The target was the Retrovirus-related Pol polyprotein from transposon TNT 1-94, from rosids.

Target sequence: MEEGKVRIDRFDGKDFAFWKIQIEDYLYQRNLHLPLYGEKPNSMKDAEWELLDRQVMGVIRLTLSQNISFNIVKEKTTAGLMKALSNMYEKPFAINKVYLM

Starting nanobody, numbered sequentially along the chain: EVQLLESGGGEVQPGGSLRLSCAASGFTVGTSLMSWYRQAPGKQREWVSIISWSGRTGYAESVKGRFTISRDNAKNTLYLQMSSLRAEDTAVYYCARLVPGSSDDPFPRPIYWGQGTLVTVKP

Folding the sequences together gives this model.
């Protein structure tokens, strides 16, 4: 087996899917994933949800370069932040590009 | 102790298909963050595909729609199904394991690599 070194840098706008899968996997392993989808459990109080959502946004922001963080500084929820990043950096599906021509 | 053994590379004509395999030992593929990378002659190693422990997948734009990452947890093996191959896909392909991050650094940590398997797509 050959052991190589690969550093996973903060998201800089390239390979959005790579970054997204990594951060989602990190959050899932720690049971911090629900704010990604904006789905508060019925059993959770609004104050508890808001704190969890803020915690998860904080983790996600640590994984972004400064230029990216600036572009989403106004987002107030984890789900809104993820949608904004997806809109900015996720390429359209190839079939959609064909239809637009 | 951790071992990753890639196989399935070879020569193929443009438009052809290959399935790469990566037999893992020393850890469980099904609970790991696994990836394929590739390195063309004279270029930097680049990310190709990723599969999370929950089964969610991601692809580099250059291979999206043509490559499919998968795994067989009973065999502890990672796969990359490649189709519609192009000359630009010629590279050594590496199976990789990303190690989970720590409390101080949430990013997954250094990747364990296999020795690679050569895929050559003839011009």
């Amino acid at each position: 087996m050959e052991e190589g070194k690969v550093r996973i840098d903060r998201f800089d706008g390239k390979d959005f899917a790579f970054w997204k899968i990594q951060i989602e996997d990190y959050l899932y392993q720690r049971n911090l994933h629900l704010p990604l989808y904006g789905e508060k459990p019925n059993s959770m109080k609004d104050a508890e949800w808001e704190l969890l959502d803020r915690q998860v946004m904080g983790v996600i922001r640590l994984t972004l370069s400064q230029n990216i963080s600036f572009n989403i500084v106004k987002e107030k929820t984890t789900a809104g932040l993820m949608k904004a990043l997806s809109n900015m950096y996720e390429k359209p599906f190839a079939i959609n590009k064909v239809y637009l021509m | 102790e951790v071992q990753l053994l890639e196989s399935g590379g070879g020569e193929v004509q443009p438009g052809g298909s290959l399935r790469l395999s990566c037999a893992a030992s020393g850890f469980t593929v099904g609970t790991s963050l696994m990836s394929w990378y590739r390195q063309a002659p004279g270029k930097q190693r680049e990310w190709v595909s990723i599969i999370s422990w929950s089964g969610r997948t991601g692809y580099a734009e250059s291979v999206k729609g043509r490559f499919t990452i998968s795994r067989d947890n009973a065999k502890n093996t990672l796969y990359l199904q490649m189709s519609s191959l192009r000359a630009e896909d010629t590279a050594v392909y590496y199976c990789a394991r990303l190690v989970p991050g720590s409390s101080d650094d949430p990013f997954p940590r250094p990747i364990y690599w296999g020795q690679g398997t050569l895929v050559t797509v003839k011009p």

Every structure and effect described here came from a computed prediction of the complex, not from measurement.

## Candidate 1: L33T and I111F

With L33T in CDR1 and I111F in CDR3, predicted binding was essentially unaffected. L33 had rested against target Q22 and D25, whereas the shorter threonine found no steady partner. Position 111 traded contact with target V6 for K5, and binder R56 gained a salt bridge to target D25. Gains and losses may have cancelled, and the starting design remained the reference, the best design so far.

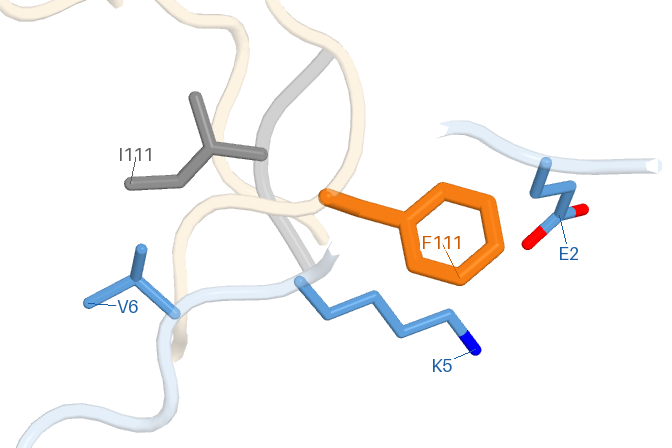
The I111F change near target E2, K5 and V6, with the old side chain in gray, the new one in orange and target residues in blue. The close-ups each come from a single predicted structure, whose polar contacts are dashed; the text follows the consensus of the predictions, so the two can differ.

## Candidate 2: F107P

Relative to the reference, F107P made the modelled interaction weaker. This CDR3 phenylalanine had lain against target I8, W19 and T63, a largely hydrophobic patch. Proline has less reach and restricts the backbone, and either could have mattered, but the candidate could not be placed reliably on the target. F107 was kept.

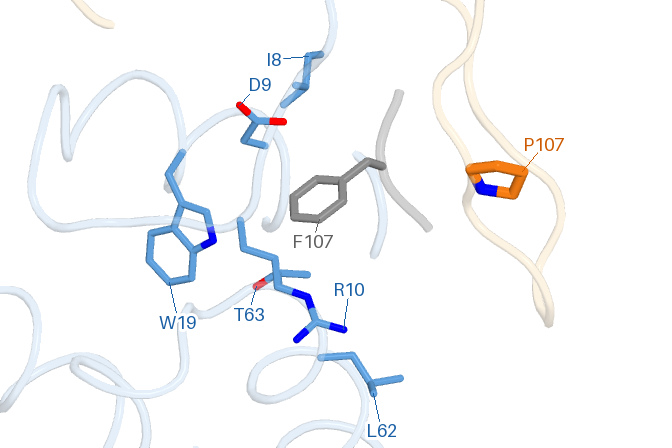
F107P, with the candidate laid onto the earlier design's pose, near target I8, D9, R10, W19, L62 and T63.

## Candidate 3: L33F and Y112P

In the prediction, L33F with Y112P seemed to hurt binding badly. L33 had met target Q22 and D25, and Y112 in CDR3 had met target M1 and E3. No trustworthy arrangement emerged for the candidate. A ring at 33 might have crowded the target helix, or proline might have distorted the backbone beside binder W113, which had hydrogen-bonded to target E2. Both changes were dropped.

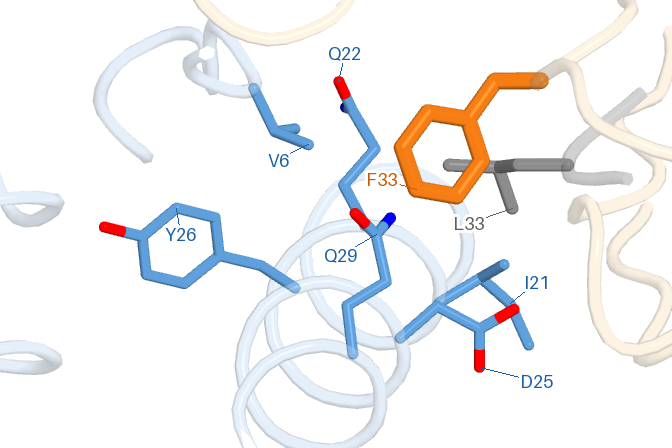
L33F with target V6, I21, Q22, D25, Y26 and Q29.

## Candidate 4: P108E and P110Y

For P108E and P110Y in CDR3, the computed verdict was improved binding. P108 had touched target I8 and Q22, whereas glutamate formed a salt bridge with target K5. P110 had only grazed target V6, whereas tyrosine lay along target G4 and K5.

Nearby, binder R109 gained hydrogen bonds to the backbones of target V6 and Q22, and binder D105 gained a salt bridge to target R7. Removing the prolines may have freed the loop to pair with the target's strand, although neither change could be credited alone. This candidate became the reference.

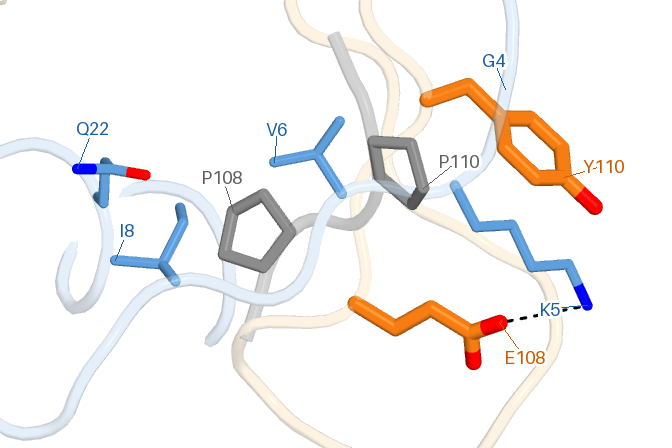
P108E and P110Y with target G4, K5, V6, I8 and Q22.

## Candidate 5: L33R

Applied to the new reference, L33R was predicted to be detrimental to binding. Leucine had contacted target D25, an apparent partner for a positive charge, yet the arginine candidate had no dependable placement. Its long side chain may not have fitted so close to the target helix. L33 stayed.

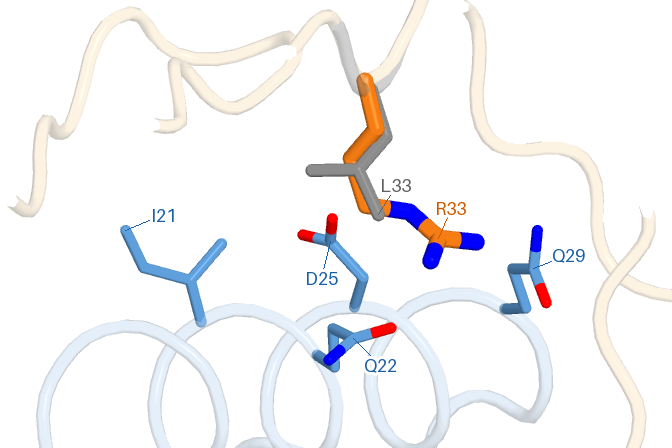
L33R with target I21, Q22, D25 and Q29.

## Candidate 6: W53R and G58H

Once W53R and G58H were introduced in CDR2, the nanobody became a weaker binder in the prediction. W53 had hydrogen-bonded to target D25 and leaned on target Y28, while G58 had brushed target A17 and I21. The new complex was too uncertain to show whether losing the large ring or adding bulk at 58 mattered more. Neither change was kept.

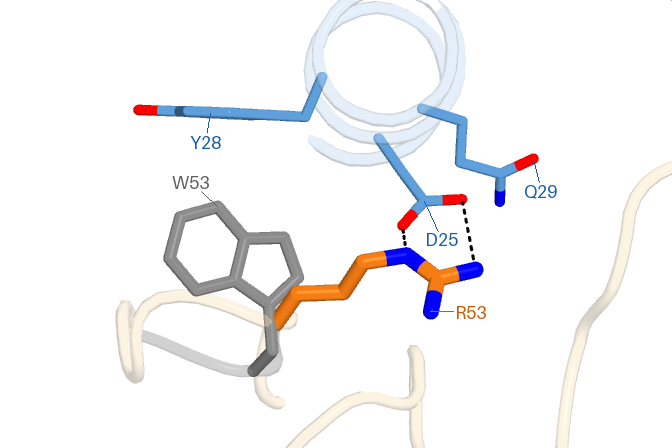
W53R with target D25, Y28 and Q29.

## Candidate 7: Y110Q

Under Y110Q, the modelled interaction was about the same. Tyrosine had covered target G4 and K5, while glutamine only skimmed target E3, G4 and K5. Binder F107 also shifted from target I8 and W19 toward R7 and L62. The aromatic ring at 110 thus appeared dispensable, but with no gain the reference kept Y110.

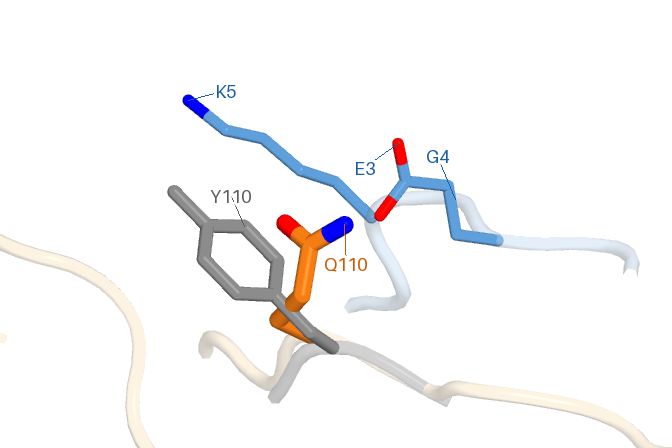
Y110Q with target E3, G4 and K5.

## Candidate 8: Y112H

Compared with the reference, Y112H left predicted binding neither stronger nor weaker. The smaller ring kept contact with target E3 and lost target M1, suggesting that touching the very end of the target chain contributed little. The change was not carried forward.

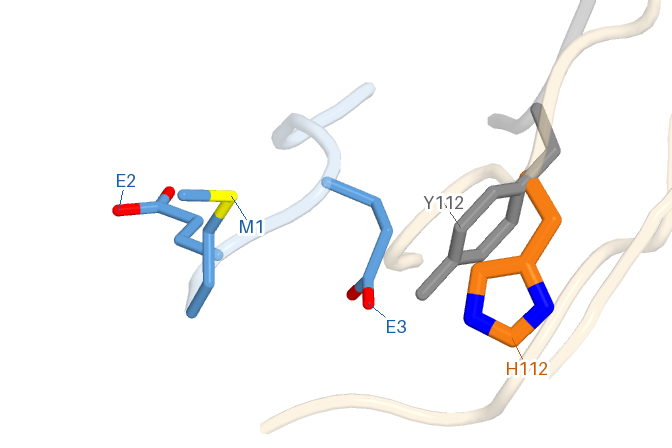
Y112H with target M1, E2 and E3.

## Candidate 9: Y112W

Y112W seemed binding-neutral in the computation. Like histidine, tryptophan retained target E3 and gave up target M1. Elsewhere, binder W53 lost its hydrogen bond to target D25 and binder F107 rearranged its contacts. Position 112 apparently accepted rings of different sizes, and tyrosine stayed.

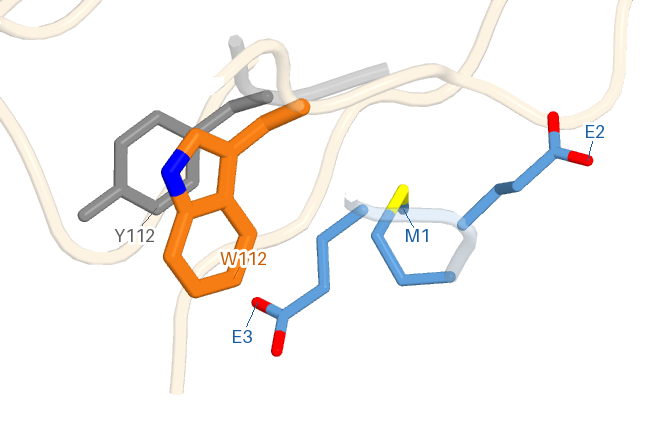
Y112W with target M1, E2 and E3.

## Candidate 10: W53M and D105E

With W53M in CDR2 and D105E in CDR3, predicted binding held steady. Methionine touched target Q29 in place of the tryptophan's contacts with target D25 and Y28. Glutamate preserved the charge at 105 but lost the salt bridge to target R7, showing how even a conservative change can break a contact. Neither original side chain seemed essential, and the reference was unchanged.

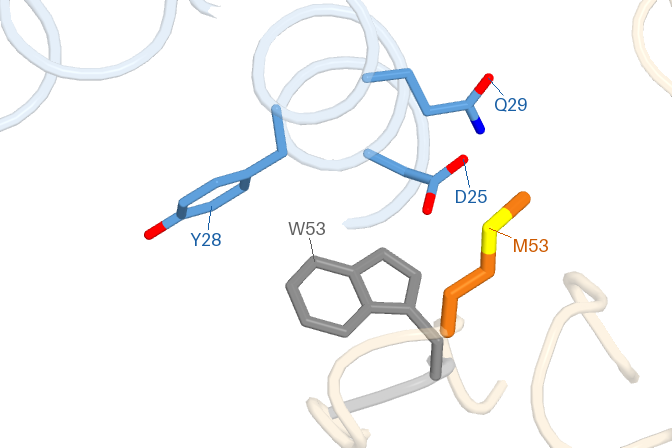
W53M with target D25, Y28 and Q29.

## Candidate 11: L98H and R109W

Together, the CDR3 changes L98H and R109W were predicted to be neutral for binding. L98 had scarcely reached target Q22, whereas histidine hydrogen-bonded to it and met target F18. Tryptophan at 109 lost the arginine's bond to the backbone of target Q22 but kept the contact with target I8 and the backbone pairing with target V6. That pairing thus survived a very different side chain. Neither change was adopted.

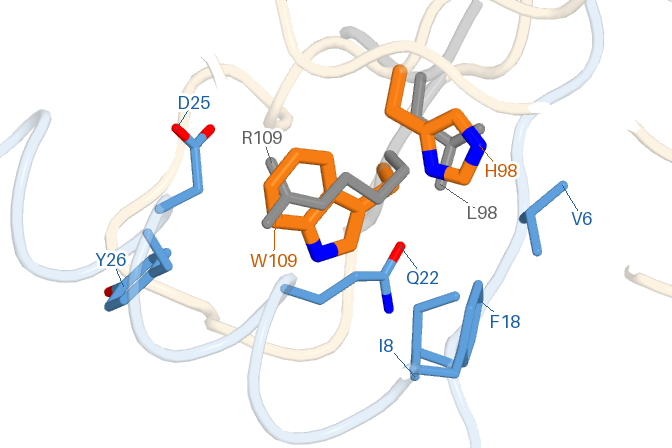
R109W and L98H with target V6, I8, F18, Q22, D25 and Y26.

## Candidate 12: P106N

With P106N in CDR3, the nanobody was modelled as neither a tighter nor a weaker binder. Proline had sat against target Y26 and T63, while asparagine met target R7. Binder D105 lost its salt bridge to target R7 as binder D104 gained one to target R30, and binder F107 picked up target Y26. This rearrangement may have compensated for the missing proline. The reference kept P106.

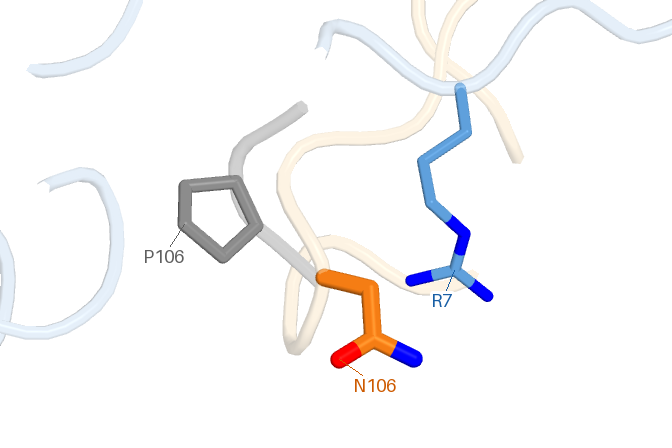
P106N, with the old binder laid onto the new pose, beside target R7.

## Candidate 13: D104F and R109K

Under D104F and R109K, both in CDR3, interaction with the target was predicted to be favoured. Position 104 kept its backbone hydrogen bond to target Y26. Lysine at 109 preserved the pairing with target V6 and the contact with target I8, but lacked the arginine's bond to the backbone of target Q22. Binder F107 gained contact with target R7. These small differences did not clearly explain the gain or assign it to either change. Both entered the reference.

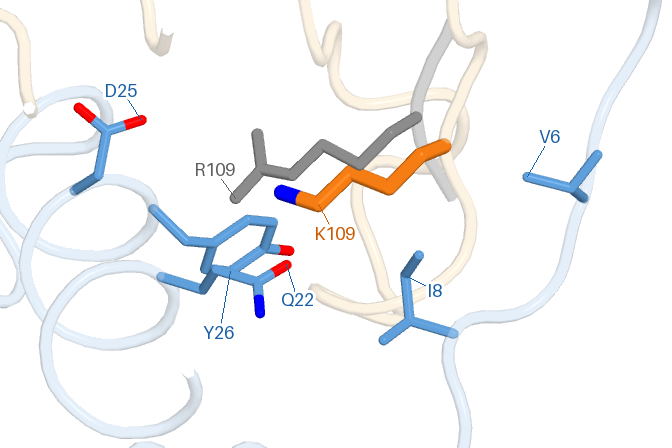
R109K with target V6, I8, Q22, D25 and Y26.

## Candidate 14: I50Q

Relative to this reference, I50Q in CDR2 weakened the computed interaction. Both side chains touched target F18 and I21, and glutamine even added a hydrogen bond to target Q22. A plausible reading was that burying a polar amide against a hydrophobic helix face cost more than the new bond returned. I50 was retained.

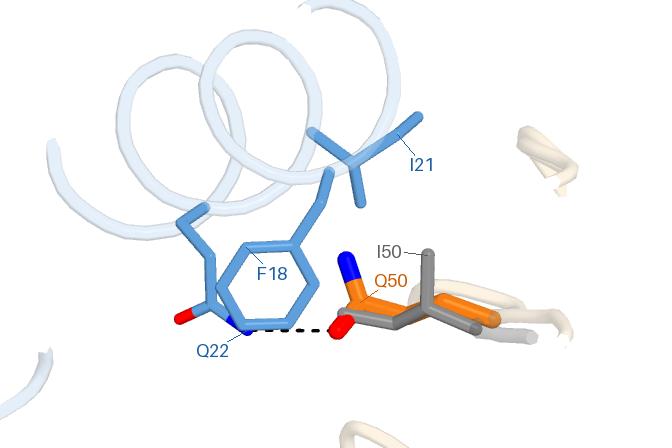
I50Q with target F18, I21 and Q22.

## Candidate 15: P106I

P106I seemed to hurt predicted binding. In this reference, proline had nestled among target I23, Y26, V59 and T63, of which isoleucine kept only Y26 and T63. Binder S103 and F104 also lost their backbone hydrogen bonds to target Y26. The branched side chain may have disturbed the loop without the compensation seen earlier for asparagine. The change was discarded.

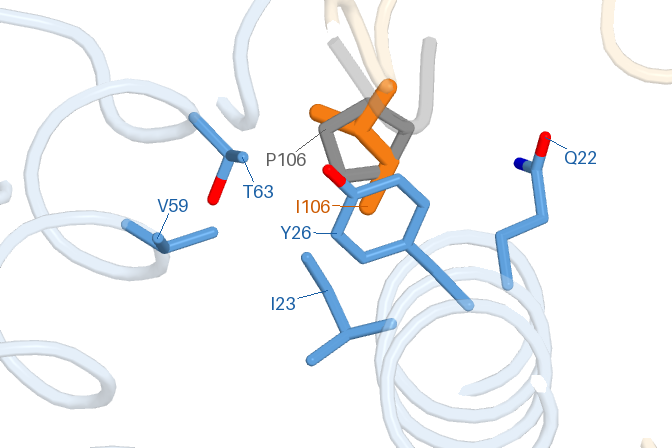
P106I with target Q22, I23, Y26, V59 and T63.

## Candidate 16: G101E

The modelled verdict on G101E in CDR3 was improved binding. Glycine and glutamate alike made only glancing contact with target K5, so direct contacts did not explain the result. Elsewhere, binder S102 gained a backbone hydrogen bond to target Y26, while binder F107 and E108 reached target D9 and R7, respectively. Attraction to the positive target K5 or a shift in loop shape may have helped. This candidate became the reference.

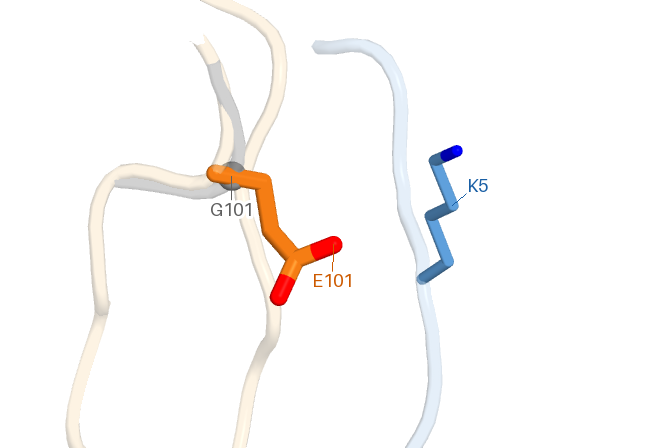
G101E beside target K5.

## Candidate 17: K109R

Applied here, the reversal K109R was predicted to be detrimental to binding. Arginine kept the contacts with target V6 and I8 and regained its bond to the backbone of target Q22, while binder E108 moved from target R7 to a salt bridge with target K5. The contacts offered no clear reason for the loss. The comparison did isolate position 109, showing that lysine was preferred in this loop, and K109 stayed.

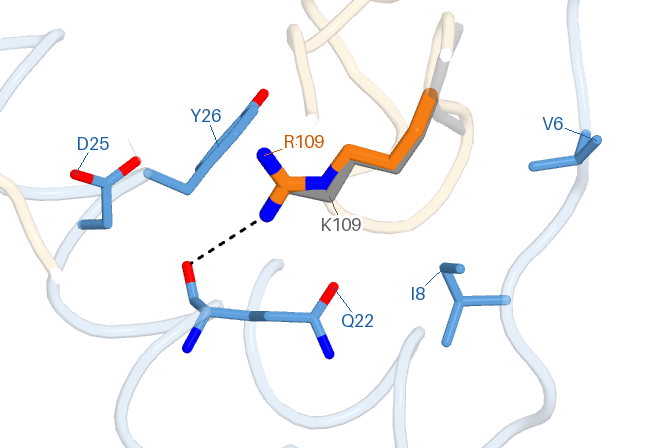
K109R with target V6, I8, Q22, D25 and Y26.

## Candidate 18: G58S

Once G58S was introduced in CDR2, the nanobody became a far weaker binder in the prediction. Serine pressed against target A17 and I21, which glycine had only brushed. There may have been little room beside this helix, or the binder may have needed a backbone shape easiest for glycine. Either reading also fitted the loss in the candidate containing G58H. Glycine was kept.

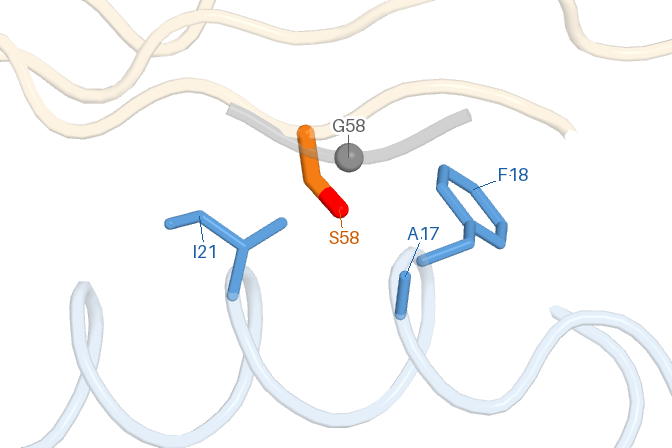
G58S with target A17, F18 and I21.

## Candidate 19: F107L

With F107L in CDR3, the computed interaction was favoured. Leucine kept the contacts with target R7, I8 and T63 and the backbone pairing with target I8, gave up target D9, W19 and Q22, and gained target R10. Binder L33, L98 and P100 also came against target Q22, F18 and Q29, respectively. A smaller hydrophobic residue, free of proline's backbone restrictions, may have let the surrounding loops settle closer. The change was kept.

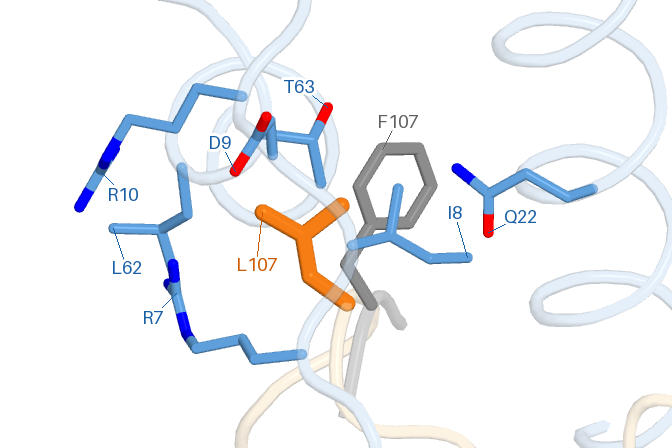
F107L with target R7, I8, D9, R10, Q22, L62 and T63.

## The resulting design

Candidate 19 was the best overall and was predicted to bind far better than the starting design. It carried G101E, D104F, F107L, P108E, R109K and P110Y, all in CDR3, and its interface was modelled with confidence.

Final sequence: EVQLLESGGGEVQPGGSLRLSCAASGFTVGTSLMSWYRQAPGKQREWVSIISWSGRTGYAESVKGRFTISRDNAKNTLYLQMSSLRAEDTAVYYCARLVPESSFDPLEKYIYWGQGTLVTVKP

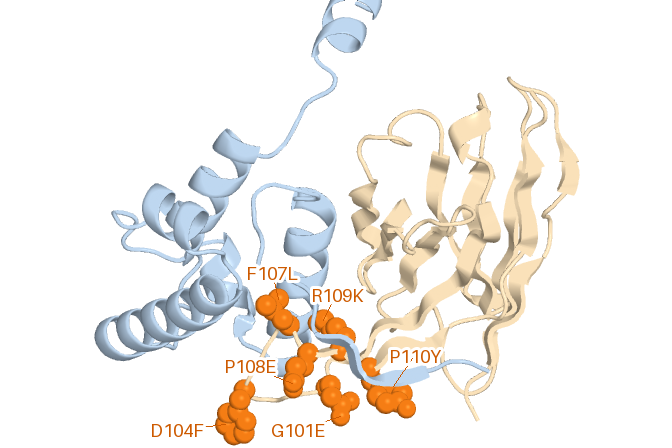
The whole final complex, with the target in pale blue, the binder in pale orange and the side chains that differ from the start as orange spheres.

## What this target wanted from a binder

The predictions favoured a CDR3 that ran alongside the target's N-terminal strand, with the backbones of binder L107, K109, I111 and W113 hydrogen-bonded to target I8, V6, G4 and E2, respectively. Leucine was preferred to phenylalanine at 107, and lysine to arginine at 109. Acidic side chains suited the strand's positive charges: in the final complex, binder E101 formed a salt bridge with target K5, and binder D105 and E108 met target R7. Binder positions 110 and 112 were more forgiving, accepting glutamine and other aromatic rings, respectively.

Against the target's helices, the predictions favoured hydrophobic I50 on target F18 and I21, glycine at binder position 58, and a modest side chain at 33. Binder P106 fitted among target I23, Y26, V59 and T63, although asparagine was tolerated in an earlier loop.

The binder changes to avoid were a side chain at 58, glutamine at 50, arginine at 33, isoleucine at 106, proline at 107, and L33F combined with Y112P. An extra hydrogen bond was a poor guide on its own, since both I50Q and K109R added one to target Q22 and still weakened predicted binding.